# Antibody Fv substitutions against a GAF domain-containing protein

The target is a GAF domain-containing protein from leotiomyceta: MVHADASNFADGITKEDAYEQVLWQAEGLITDQRNWVCNLSNAASLLWHAYKSLESPSKDVNWAGFYVLDKSSQDPQLILGPFQGKVACQTIKFGKGVCGAAAATQETQLVRDVEEFPGHIACDGDSKSEIVVPIVVAQDDGSKKLVAIIDIDCAELNGFDEVDKAHLEQLAALLAKSCDW

Starting Fv, numbered sequentially along each chain: VH: DVQLQESGPSLVKPSQTLSLTCSVTGDSITRAHWSWIRKFPGNRLEYMGYVASRGRARYNPSLKSRISITRDTSKNQYYLDLNSVTTEDTATYYCANNPLDYWGQGTLVTVSA VL: DIVLTQSPATLSVTPGNSVSLSCRASQSVGANLHWYQQKSHESPRLLIKYVSLRASGIPSRFRGRGRGTRFRLSINSVETEDFGMYFCQQSKDTSVTFGGGTKLEIK

The two are predicted to dock like this:
């Protein structure tokens, strides 16, 4: 069902075209698949290879993946989910660092320079920029529940911009509705 | 838990440099950003600036010409230098992490002739 | 700079009653608003971050709400240990400013 060709991106592809491929391939891969481990693993691979096919600074992404709500914890926190990159922090408390801010506010955190972000935590000591996009699901009472975050780190400043935000928010919405959480 | 402790003189003469040290225990200063805040008589708080996890400092624009925040990672300490002080710099000075979860006890610095 | 205006400046309350403290920003800070308590002869203590997330060890009687330019801190059934100064603080972008404070005192 899944083909390795889904994560093959042309060298020199534009960011917009790379994201269009990520979204199109992700939609195909999640068809008839609701397991979040499977879907997030594939999404992490697509994102990783998409960035590695772009020019710097985007090529200098050094971590791409997910944290998911830690159901075993009584306190609000995330636990490491599927990812590409080096080993990372295993848990993230809500409100701590860029990832914790995304979880607490349920708003995308687009950080062009991590040294300018209040409360940045240096889990990835080489990261200079980061984008974190919350994955939220609607509850019966009209509230939104945070179930996961997309987290992408870059070793260069300005690795991310509004194109990343818009497309990652689309991916977050797709994953939110397509997985059993 | 992270603990912070301010140290330095309690009395500084006008036109001199106010120099304070913050000693941090319970975490490495290379893993976060570290701030200085002061509280004036009358309970007004002013954020002075921070030194980032990689050592670059950022300052409140109102202080930019007079302030320096530096660190020594081998001692796990960071420092405030405020040049050319006046009596209006009399305040309680706090060190704190950024985003201000943990605060030192504070040290009162009086600027008078 | 973003100016935070807290009201009232002083709030007198009988223990057991509930209160609400106001913080207004001169421009939107989104959800980047935090609340601190400072009792006499103590350092400020973080109560709530990102509008509504209570810090570790903060009792559930402290609740925050708001967004954008208007924020409130509620204290249900005020206890004697709650008297002191309360400050809001914004952290939008690289700017950090504090409100002027609200003194909560016994009636």
């Amino acid at each position: 069902m899944v083909h390795a060709d889904a994560s093959n991106f042309a060298d020199g592809i534009t960011k917009e075209d790379a994201y269009e491929q990520v979204l199109w391939q992700a939609e195909g891969l999640i068809t008839d698949q609701r397991n979040w481990v499977c879907n997030l693993s594939n999404a992490a691979s697509l994102l990783w290879h998409a960035y590695k096919s772009l020019e710097s600074p985007s090529k200098d992404v050094n971590w791409a993946g997910f944290y998911v709500l830690d159901k075993s914890s009584q306190d609000p926190q995330l636990i490491l989910g599927p990812f590409q990159g080096k080993v990372a922090c295993q848990t993230i408390k809500f409100g701590k660092g860029v990832c914790g801010a995304a979880a607490a506010t349920q708003e995308t955190q687009l950080v062009r320079d991590v040294e300018e972000f209040p409360g940045h935590i240096a889990c990835d000591g080489d990261s200079k920029s980061e984008i974190v996009v919350p994955i939220v699901v609607a509850q019966d009472d009209g509230s939104k529940k945070l179930v996961a975050i997309i987290d992408i780190d870059c070793a260069e400043l300005n690795g991310f911009d509004e194109v990343d935000k818009a497309h990652l928010e689309q991916l977050a919405a797709l994953l939110a509705k397509s997985c059993d959480w | 838990d992270v603990q912070l402790q301010e140290s330095g003189p309690s009395l500084v003469k006008p036109s001199q440099t106010l120099s304070l040290t913050c000693s941090v225990t319970g975490d490495s200063i290379t893993r976060a950003h570290w701030s200085w805040i002061r509280k004036f008589p009358g309970n007004r708080l002013e954020y002075m600036g921070y030194v980032a996890s990689r050592g670059r400092a950022r300052y409140n624009p109102s202080l930019k010409s007079r302030i320096s925040i530096t660190r020594d990672t081998s001692k796990n300490q960071y420092y405030l230098d405020l040049n050319s002080v006046t009596t209006e710099d009399t305040a309680t000075y706090y060190c704190a992490n950024n985003p201000l979860d943990y605060w030192g006890q504070g040290t009162l610095v009086t600027v008078s002739a | 700079d973003i100016v935070l205006t807290q009201s009232p400046a002083t709030l007198s309350v009988t223990p057991g009653n509930s209160v609400s403290l106001s913080c207004r920003a001169s421009q939107s800070v989104g959800a980047n608003l935090h609340w601190y308590q400072q009792k006499s002869h103590e350092s400020p203590r973080l109560l709530i971050k990102y509008v509504s997330l209570r810090a570790s060890g903060i009792p559930s009687r402290f609740r925050g709400r708001g967004r954008g330019t208007r924020f409130r801190l509620s204290i249900n059934s005020v206890e004697t240990e709650d008297f002191g100064m309360y400050f809001c603080q914004q952290s939008k972008d690289t700017s950090v400013t504090f409100g002027g404070g609200t003194k909560l005192e016994i009636k």

Every structure and binding outcome here is a computed prediction, and nothing has been measured.

Round 1. With threonine in place of VH Ser53 in CDR-H2, binding probably persists unchanged from the reference, the best design so far and at this point the starting Fv. Serine has no steady contact, and threonine only grazes target Glu115, His120 and Ala122, while VH Asn98 loses its packing on target Pro118. Ser53 stays.

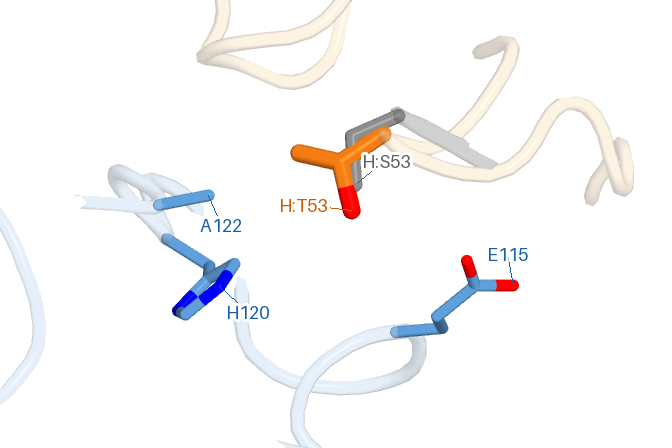
Threonine in place of VH Ser53 near target Glu115, His120 and Ala122, with the old side chain gray, the new one orange and target residues blue. Only one of the repeated predictions is pictured each time, with dashes for its possible hydrogen bonds; the discussion ignores those that don't recur across predictions.

Round 2. Methionine in place of VH Arg31 in CDR-H1 produces predicted binding equivalent to the reference. Both side chains merely brush target His120, Ile121 and Ala122, so the positive charge seems to matter little here. Arg31 stays.

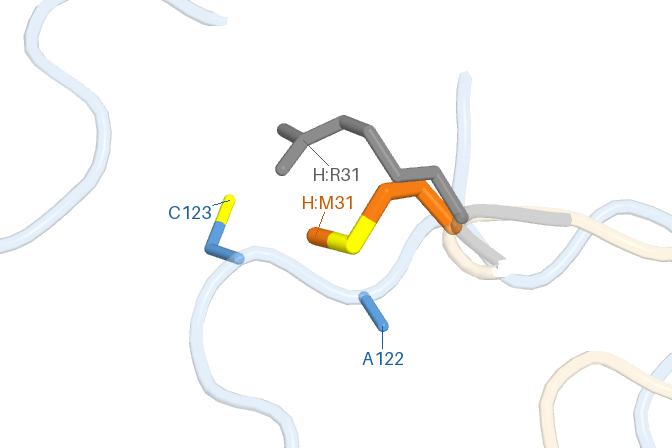
Methionine in place of VH Arg31, with target Ala122 and Cys123.

Round 3. Lysine in place of VH Arg56 in CDR-H2, together with serine in place of VL framework Lys49, is expected to leave the Fv holding the target about as tightly as before. Arg56 forms salt bridges with target Asp113 and Glu115, whereas lysine hardly reaches Glu115. Ser49 gives up packing on target Gly95 but removes a positive charge close to target Lys96. VH His33 and Asn98 gain contacts with target Pro118. Gains and losses may cancel, and neither substitution is kept.

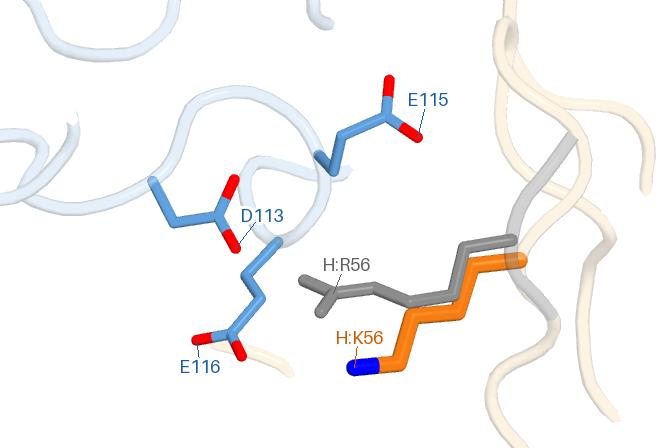
Lysine in place of VH Arg56, with target Asp113, Glu115 and Glu116.

Round 4. Given glutamate in place of both VL Tyr50 in CDR-L2 and VL Asp93 in CDR-L3, predicted binding drops sharply. Tyr50 lies against target Gly95, Ala101, Ala104 and Thr105, while Asp93 only skims target Glu116 and Pro118. The variant cannot be placed reliably on the target, so its contacts are unknown. A carboxylate would plausibly suit that small, uncharged patch poorly, but the two effects cannot be separated. Both substitutions are dropped.

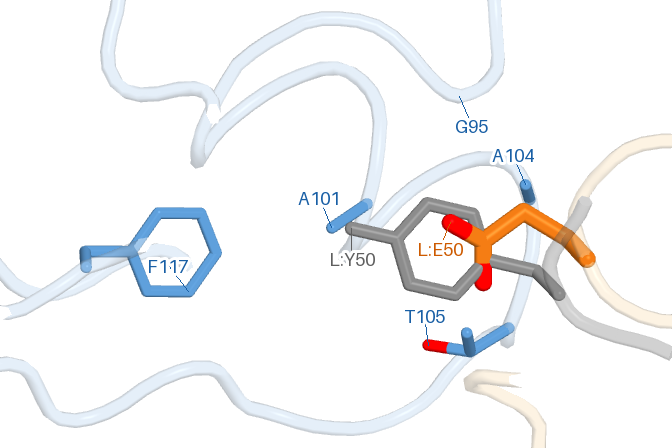
Glutamate in place of VL Tyr50, with target Gly95, Ala101, Ala104, Thr105 and Phe117.

Round 5. With histidine in place of VH Arg54 in CDR-H2, computed affinity decreases relative to the reference. Arginine rests on target Glu115 and hydrogen-bonds to the backbone of target Gly125 and Ser127. Histidine still rests on Glu115 and bonds to it through its own backbone, but loses the two more distant bonds. The contacts alone do not settle whether that loss or the ring's fit is responsible. Arg54 stays.

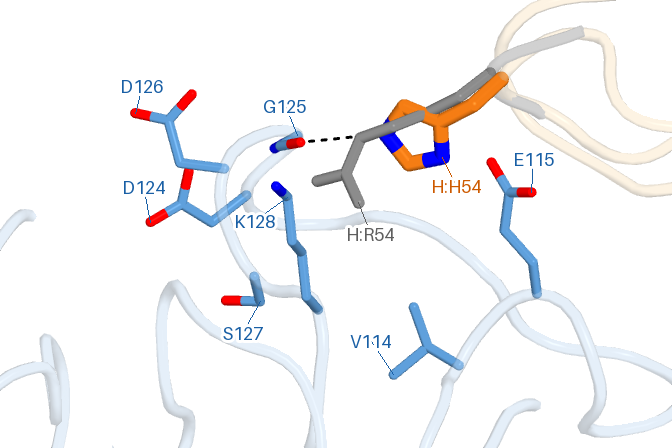
Histidine in place of VH Arg54, with target Val114, Glu115 and Asp124 through Lys128.

Round 6. The variant with glycine in place of VH Arg54 is predicted to perform on par with the reference. Glycine also loses the bonds to target Gly125 and Ser127 and makes a backbone hydrogen bond to target Glu115, against which VH Arg56 now packs. The distant bonds therefore look dispensable, and histidine's cost more likely comes from its ring. The reference is unchanged.

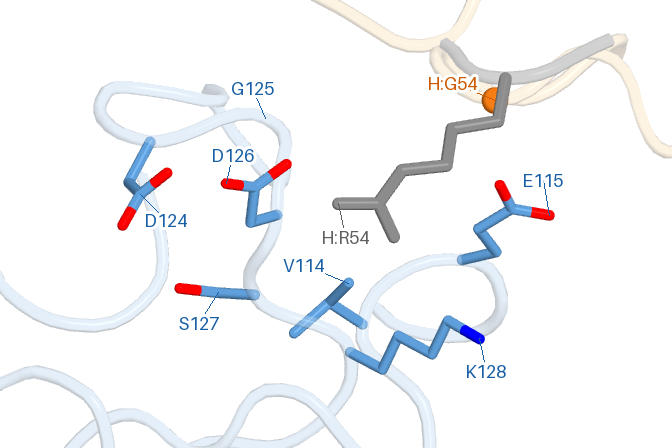
Glycine in place of VH Arg54, with target Val114, Glu115 and Asp124 through Lys128.

Round 7. With tyrosine in place of VH Arg56, binding probably deteriorates. The salt bridges to target Asp113 and Glu115 give way to a glancing contact with Glu115. VH Ser53 gains a hydrogen bond and VH Arg54 a salt bridge to that glutamate, apparently without compensating. Lysine also lost the bridges in round 3, in a pair that held level, so a flexible cation may suit this acidic spot better than a neutral ring. Arg56 stays.

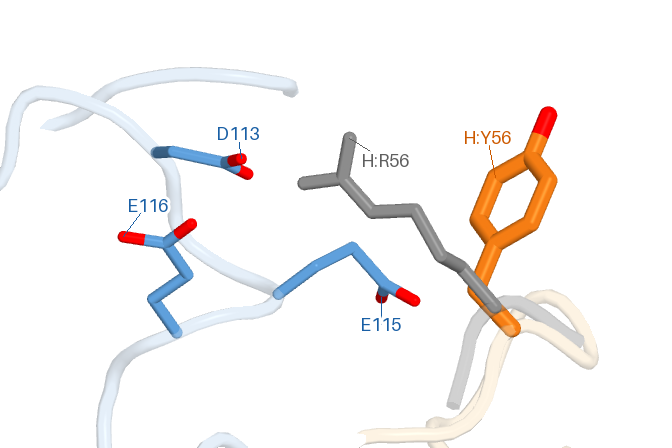
Tyrosine in place of VH Arg56, with target Asp113, Glu115 and Glu116.

Round 8. Tyrosine in place of VH Arg31 and asparagine in place of VH His33, both in CDR-H1, produce modelled binding equivalent to the reference. Position 31 goes from a light touch to a backbone-to-backbone hydrogen bond with target Ala122. His33 bonds to the backbone of target Val114 and Phe117 and packs on Glu115 and His120. Asparagine keeps the Phe117 bond but shifts its other contacts to target Pro118, which VH Tyr50 and Asn98 also engage, while VH Pro99 leaves target Gly119. This looks like an even trade, and neither substitution is kept.

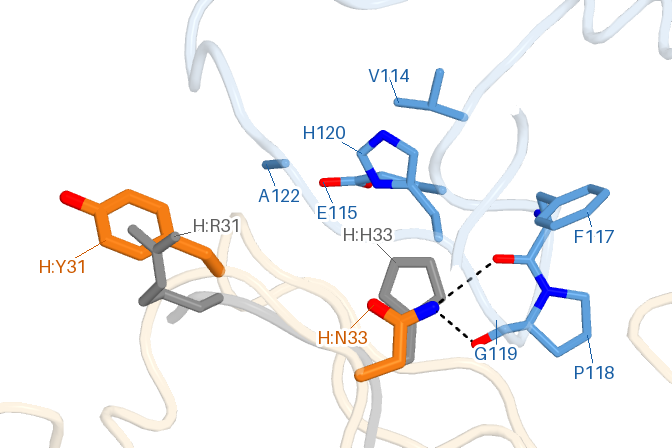
Tyrosine in place of VH Arg31 and asparagine in place of VH His33, with target Val114, Glu115, Phe117 through His120, and Ala122.

Round 9. Lysine in place of VH Arg31 should leave the Fv sticking to the target much as before, by prediction. Like arginine and methionine, it only brushes target His120, Ile121 and Ala122, which suggests a permissive position at the rim of the interface. Arg31 stays.

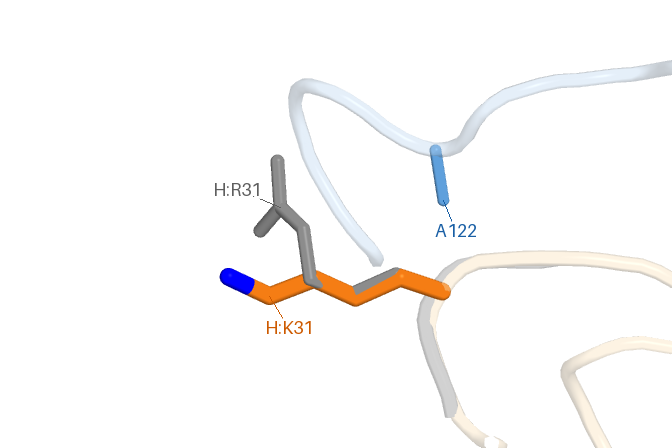
Lysine in place of VH Arg31, with target Ala122.

Round 10. Given glycine in place of VH Pro99 in CDR-H3, predicted binding rises. Proline packs on target Gly119, which glycine scarcely touches. VH Arg56 loses its bridge to target Asp113, VH Asn98 loses its packing on target Pro118, and VL Lys49 no longer sits close to the like-charged target Lys96. These mostly lost contacts do not readily explain the gain, though a freer backbone or reduced repulsion may help. The Gly99 design becomes the reference.

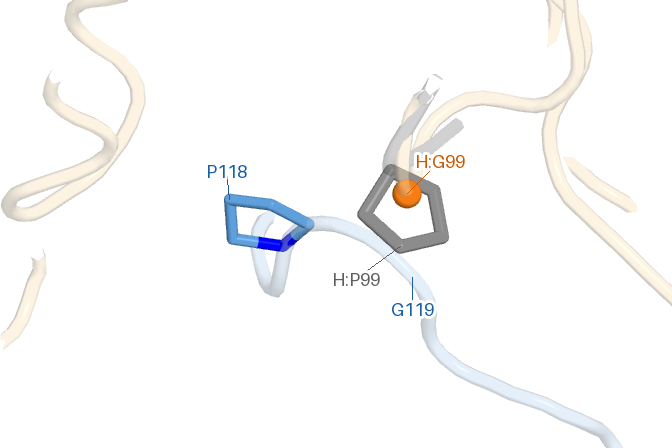
Glycine in place of VH Pro99, with target Pro118 and Gly119.

Round 11. With valine in place of VH Tyr50 in CDR-H2, computed affinity roughly matches the reference. Tyrosine hydrogen-bonds to the backbone of target Glu115, and valine makes no lasting contact. VH Arg54 loses its bond to target Gly125 and VL Ser91 its packing on target Pro118, but VH Asn98 and Gly99 both engage Pro118, perhaps making up the difference. VH Tyr50 stays.

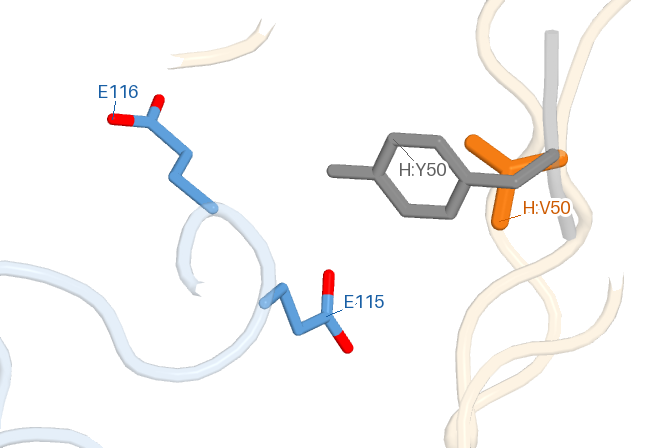
Valine in place of VH Tyr50, with target Glu115 and Glu116.

Round 12. The variant with tyrosine in place of VH Arg56 and arginine in place of VH Tyr102 in CDR-H3 is predicted to perform far worse than the reference. Position 56 only grazes target Glu115 before and after, and position 102 loses a faint contact with target Lys96. VH His33 swaps its backbone partner from target Val114 to Phe117. These small shifts hardly explain so large a fall. Tyr56 was unfavorable alone in round 7, and Arg102 may add repulsion near Lys96, but its share is unknown. Both are dropped.

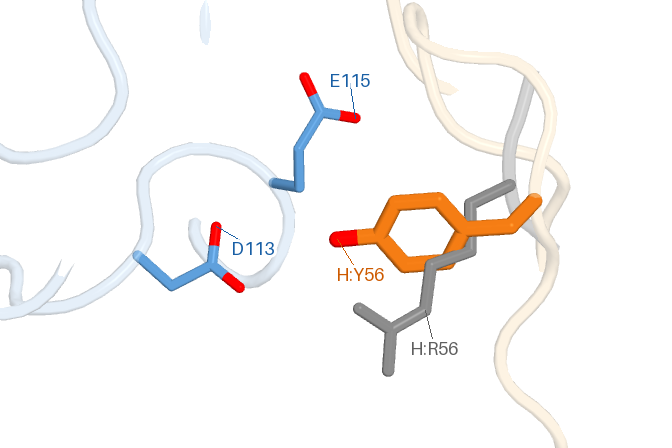
Tyrosine in place of VH Arg56, with target Asp113 and Glu115.

Round 13. With lysine in place of VL Ala31 in CDR-L1, binding probably improves. Alanine only packs on target Thr105. Lysine keeps that contact, adds a hydrogen bond to the Thr105 backbone and extends to lie against target Glu107. Its reach likely helps, and its charge may suit the nearby acid, although no salt bridge appears. VL Lys31 joins VH Gly99 in the reference.

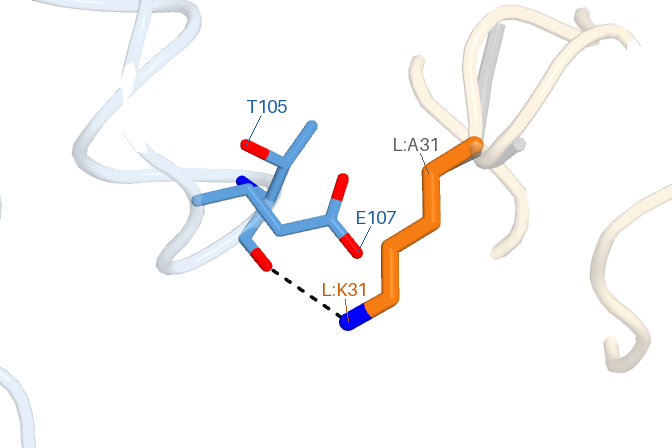
Lysine in place of VL Ala31, with target Thr105 and Glu107.

Round 14. Serine in place of VH Arg54 produces predicted binding equivalent to the reference. Arginine's packing on target Glu115 and its bonds to target Gly125 and Ser127 are replaced by a hydrogen bond to Glu115, and VH Arg58 gains a salt bridge with target Asp113. As with glycine, a small residue seems sufficient. The reference is unchanged.

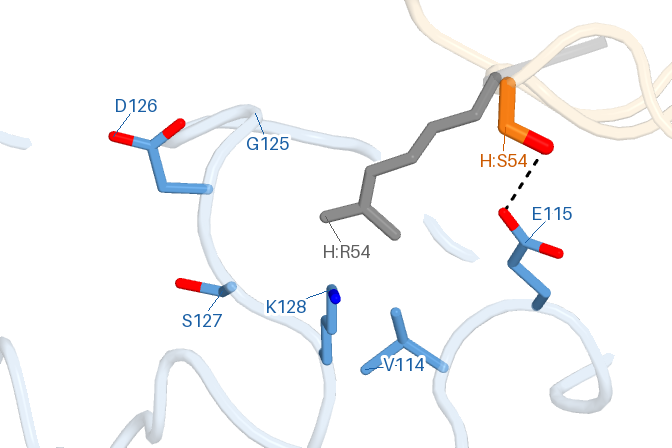
Serine in place of VH Arg54, with target Val114, Glu115 and Gly125 through Lys128.

Round 15. Glutamine in place of VH Ala32 in CDR-H1, together with serine in place of VH Arg54, is expected to make the Fv stick more tightly. Alanine barely meets target His120, whereas the longer glutamine packs on target Ile121. Ser54 again hydrogen-bonds to target Glu115. Since serine alone was neutral on the same reference, the gain probably comes from Gln32, by itself or in concert with Ser54. Both are carried forward.

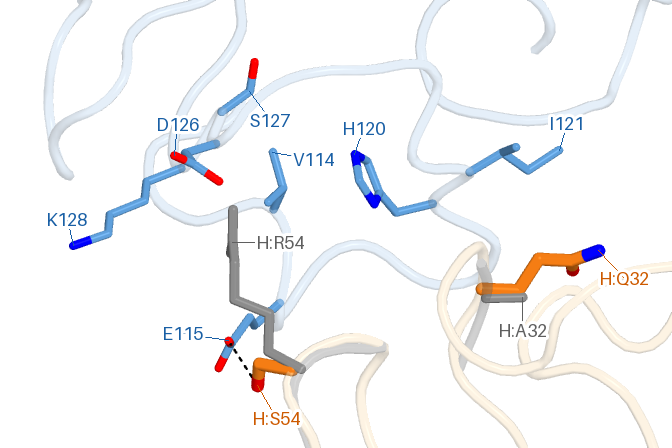
Glutamine in place of VH Ala32 and serine in place of VH Arg54, with target Val114, Glu115, His120, Ile121 and Asp126 through Lys128.

Round 16. Given glycine in place of VL Tyr50, modelled binding drops steeply. The ring's packing on target Gly95, Ala101, Ala104 and Thr105 dwindles to faint contact with the last two. VL Lys31 trades its bond to target Thr105 for one to Glu107, and VH Asn98 loses a bond to the backbone of target Gly119. Removing the ring likely leaves the patch uncovered and unsettles other contacts. VL Tyr50 stays.

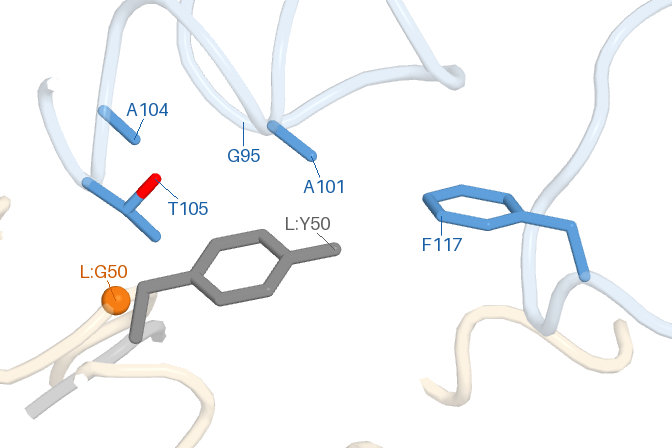
Glycine in place of VL Tyr50, with target Gly95, Ala101, Ala104, Thr105 and Phe117.

Round 17. With glutamine in place of VL Tyr50, computed affinity falls far below the reference. Glutamine packs on target Ala104 and Thr105 but misses Gly95 and Ala101, and VH Asn98 again loses its bond to target Gly119. A narrow polar side chain apparently cannot replace the broad aromatic face. VL Tyr50 stays.

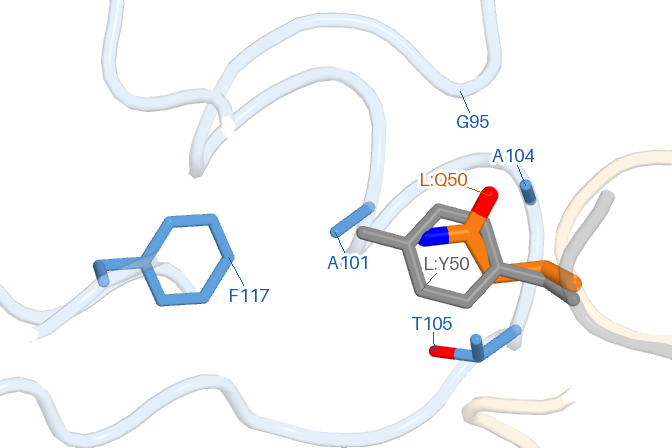
Glutamine in place of VL Tyr50, with target Gly95, Ala101, Ala104, Thr105 and Phe117.

The best design overall is that of round 15, with VH Gln32, Ser54 and Gly99 and VL Lys31. It is predicted to bind far better than the starting Fv, through a confidently modelled interface.

Final sequence: VH: DVQLQESGPSLVKPSQTLSLTCSVTGDSITRQHWSWIRKFPGNRLEYMGYVASSGRARYNPSLKSRISITRDTSKNQYYLDLNSVTTEDTATYYCANNGLDYWGQGTLVTVSA VL: DIVLTQSPATLSVTPGNSVSLSCRASQSVGKNLHWYQQKSHESPRLLIKYVSLRASGIPSRFRGRGRGTRFRLSINSVETEDFGMYFCQQSKDTSVTFGGGTKLEIK

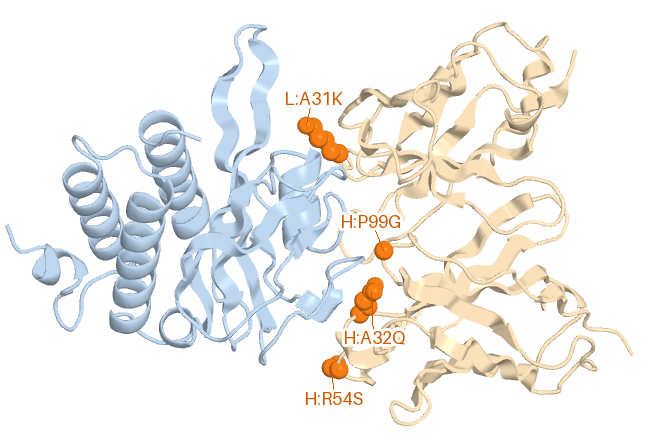
The final complex, with the target pale blue, the Fv pale orange and side chains that differ from the start as orange spheres.

Against this target, the predictions most clearly favor tyrosine at VL 50, covering target Gly95 and the helical residues Ala101, Ala104 and Thr105. Beside it they favor a long, positive side chain at VL 31, reaching target Thr105 and Glu107. Target Glu107, Glu115 and Glu116 end up in salt bridges with VL Arg67, VH Arg56 and VH Arg58, respectively, though of these arginines only Arg56 was varied.

Along the target stretch from Val114 to Ala122, the models favor hydrogen bonds to the backbone, as from VH His33 and Asn98, along with glutamine at VH 32 to reach target Ile121 and glycine at VH 99. VH 54 can be small, and VH 31, 50 and 53 tolerate the replacements tried.

The predictions argue against small or non-aromatic polar residues at VL 50, histidine at VH 54 and tyrosine at VH 56. More tentatively, they discourage adding positive charge near target Lys96.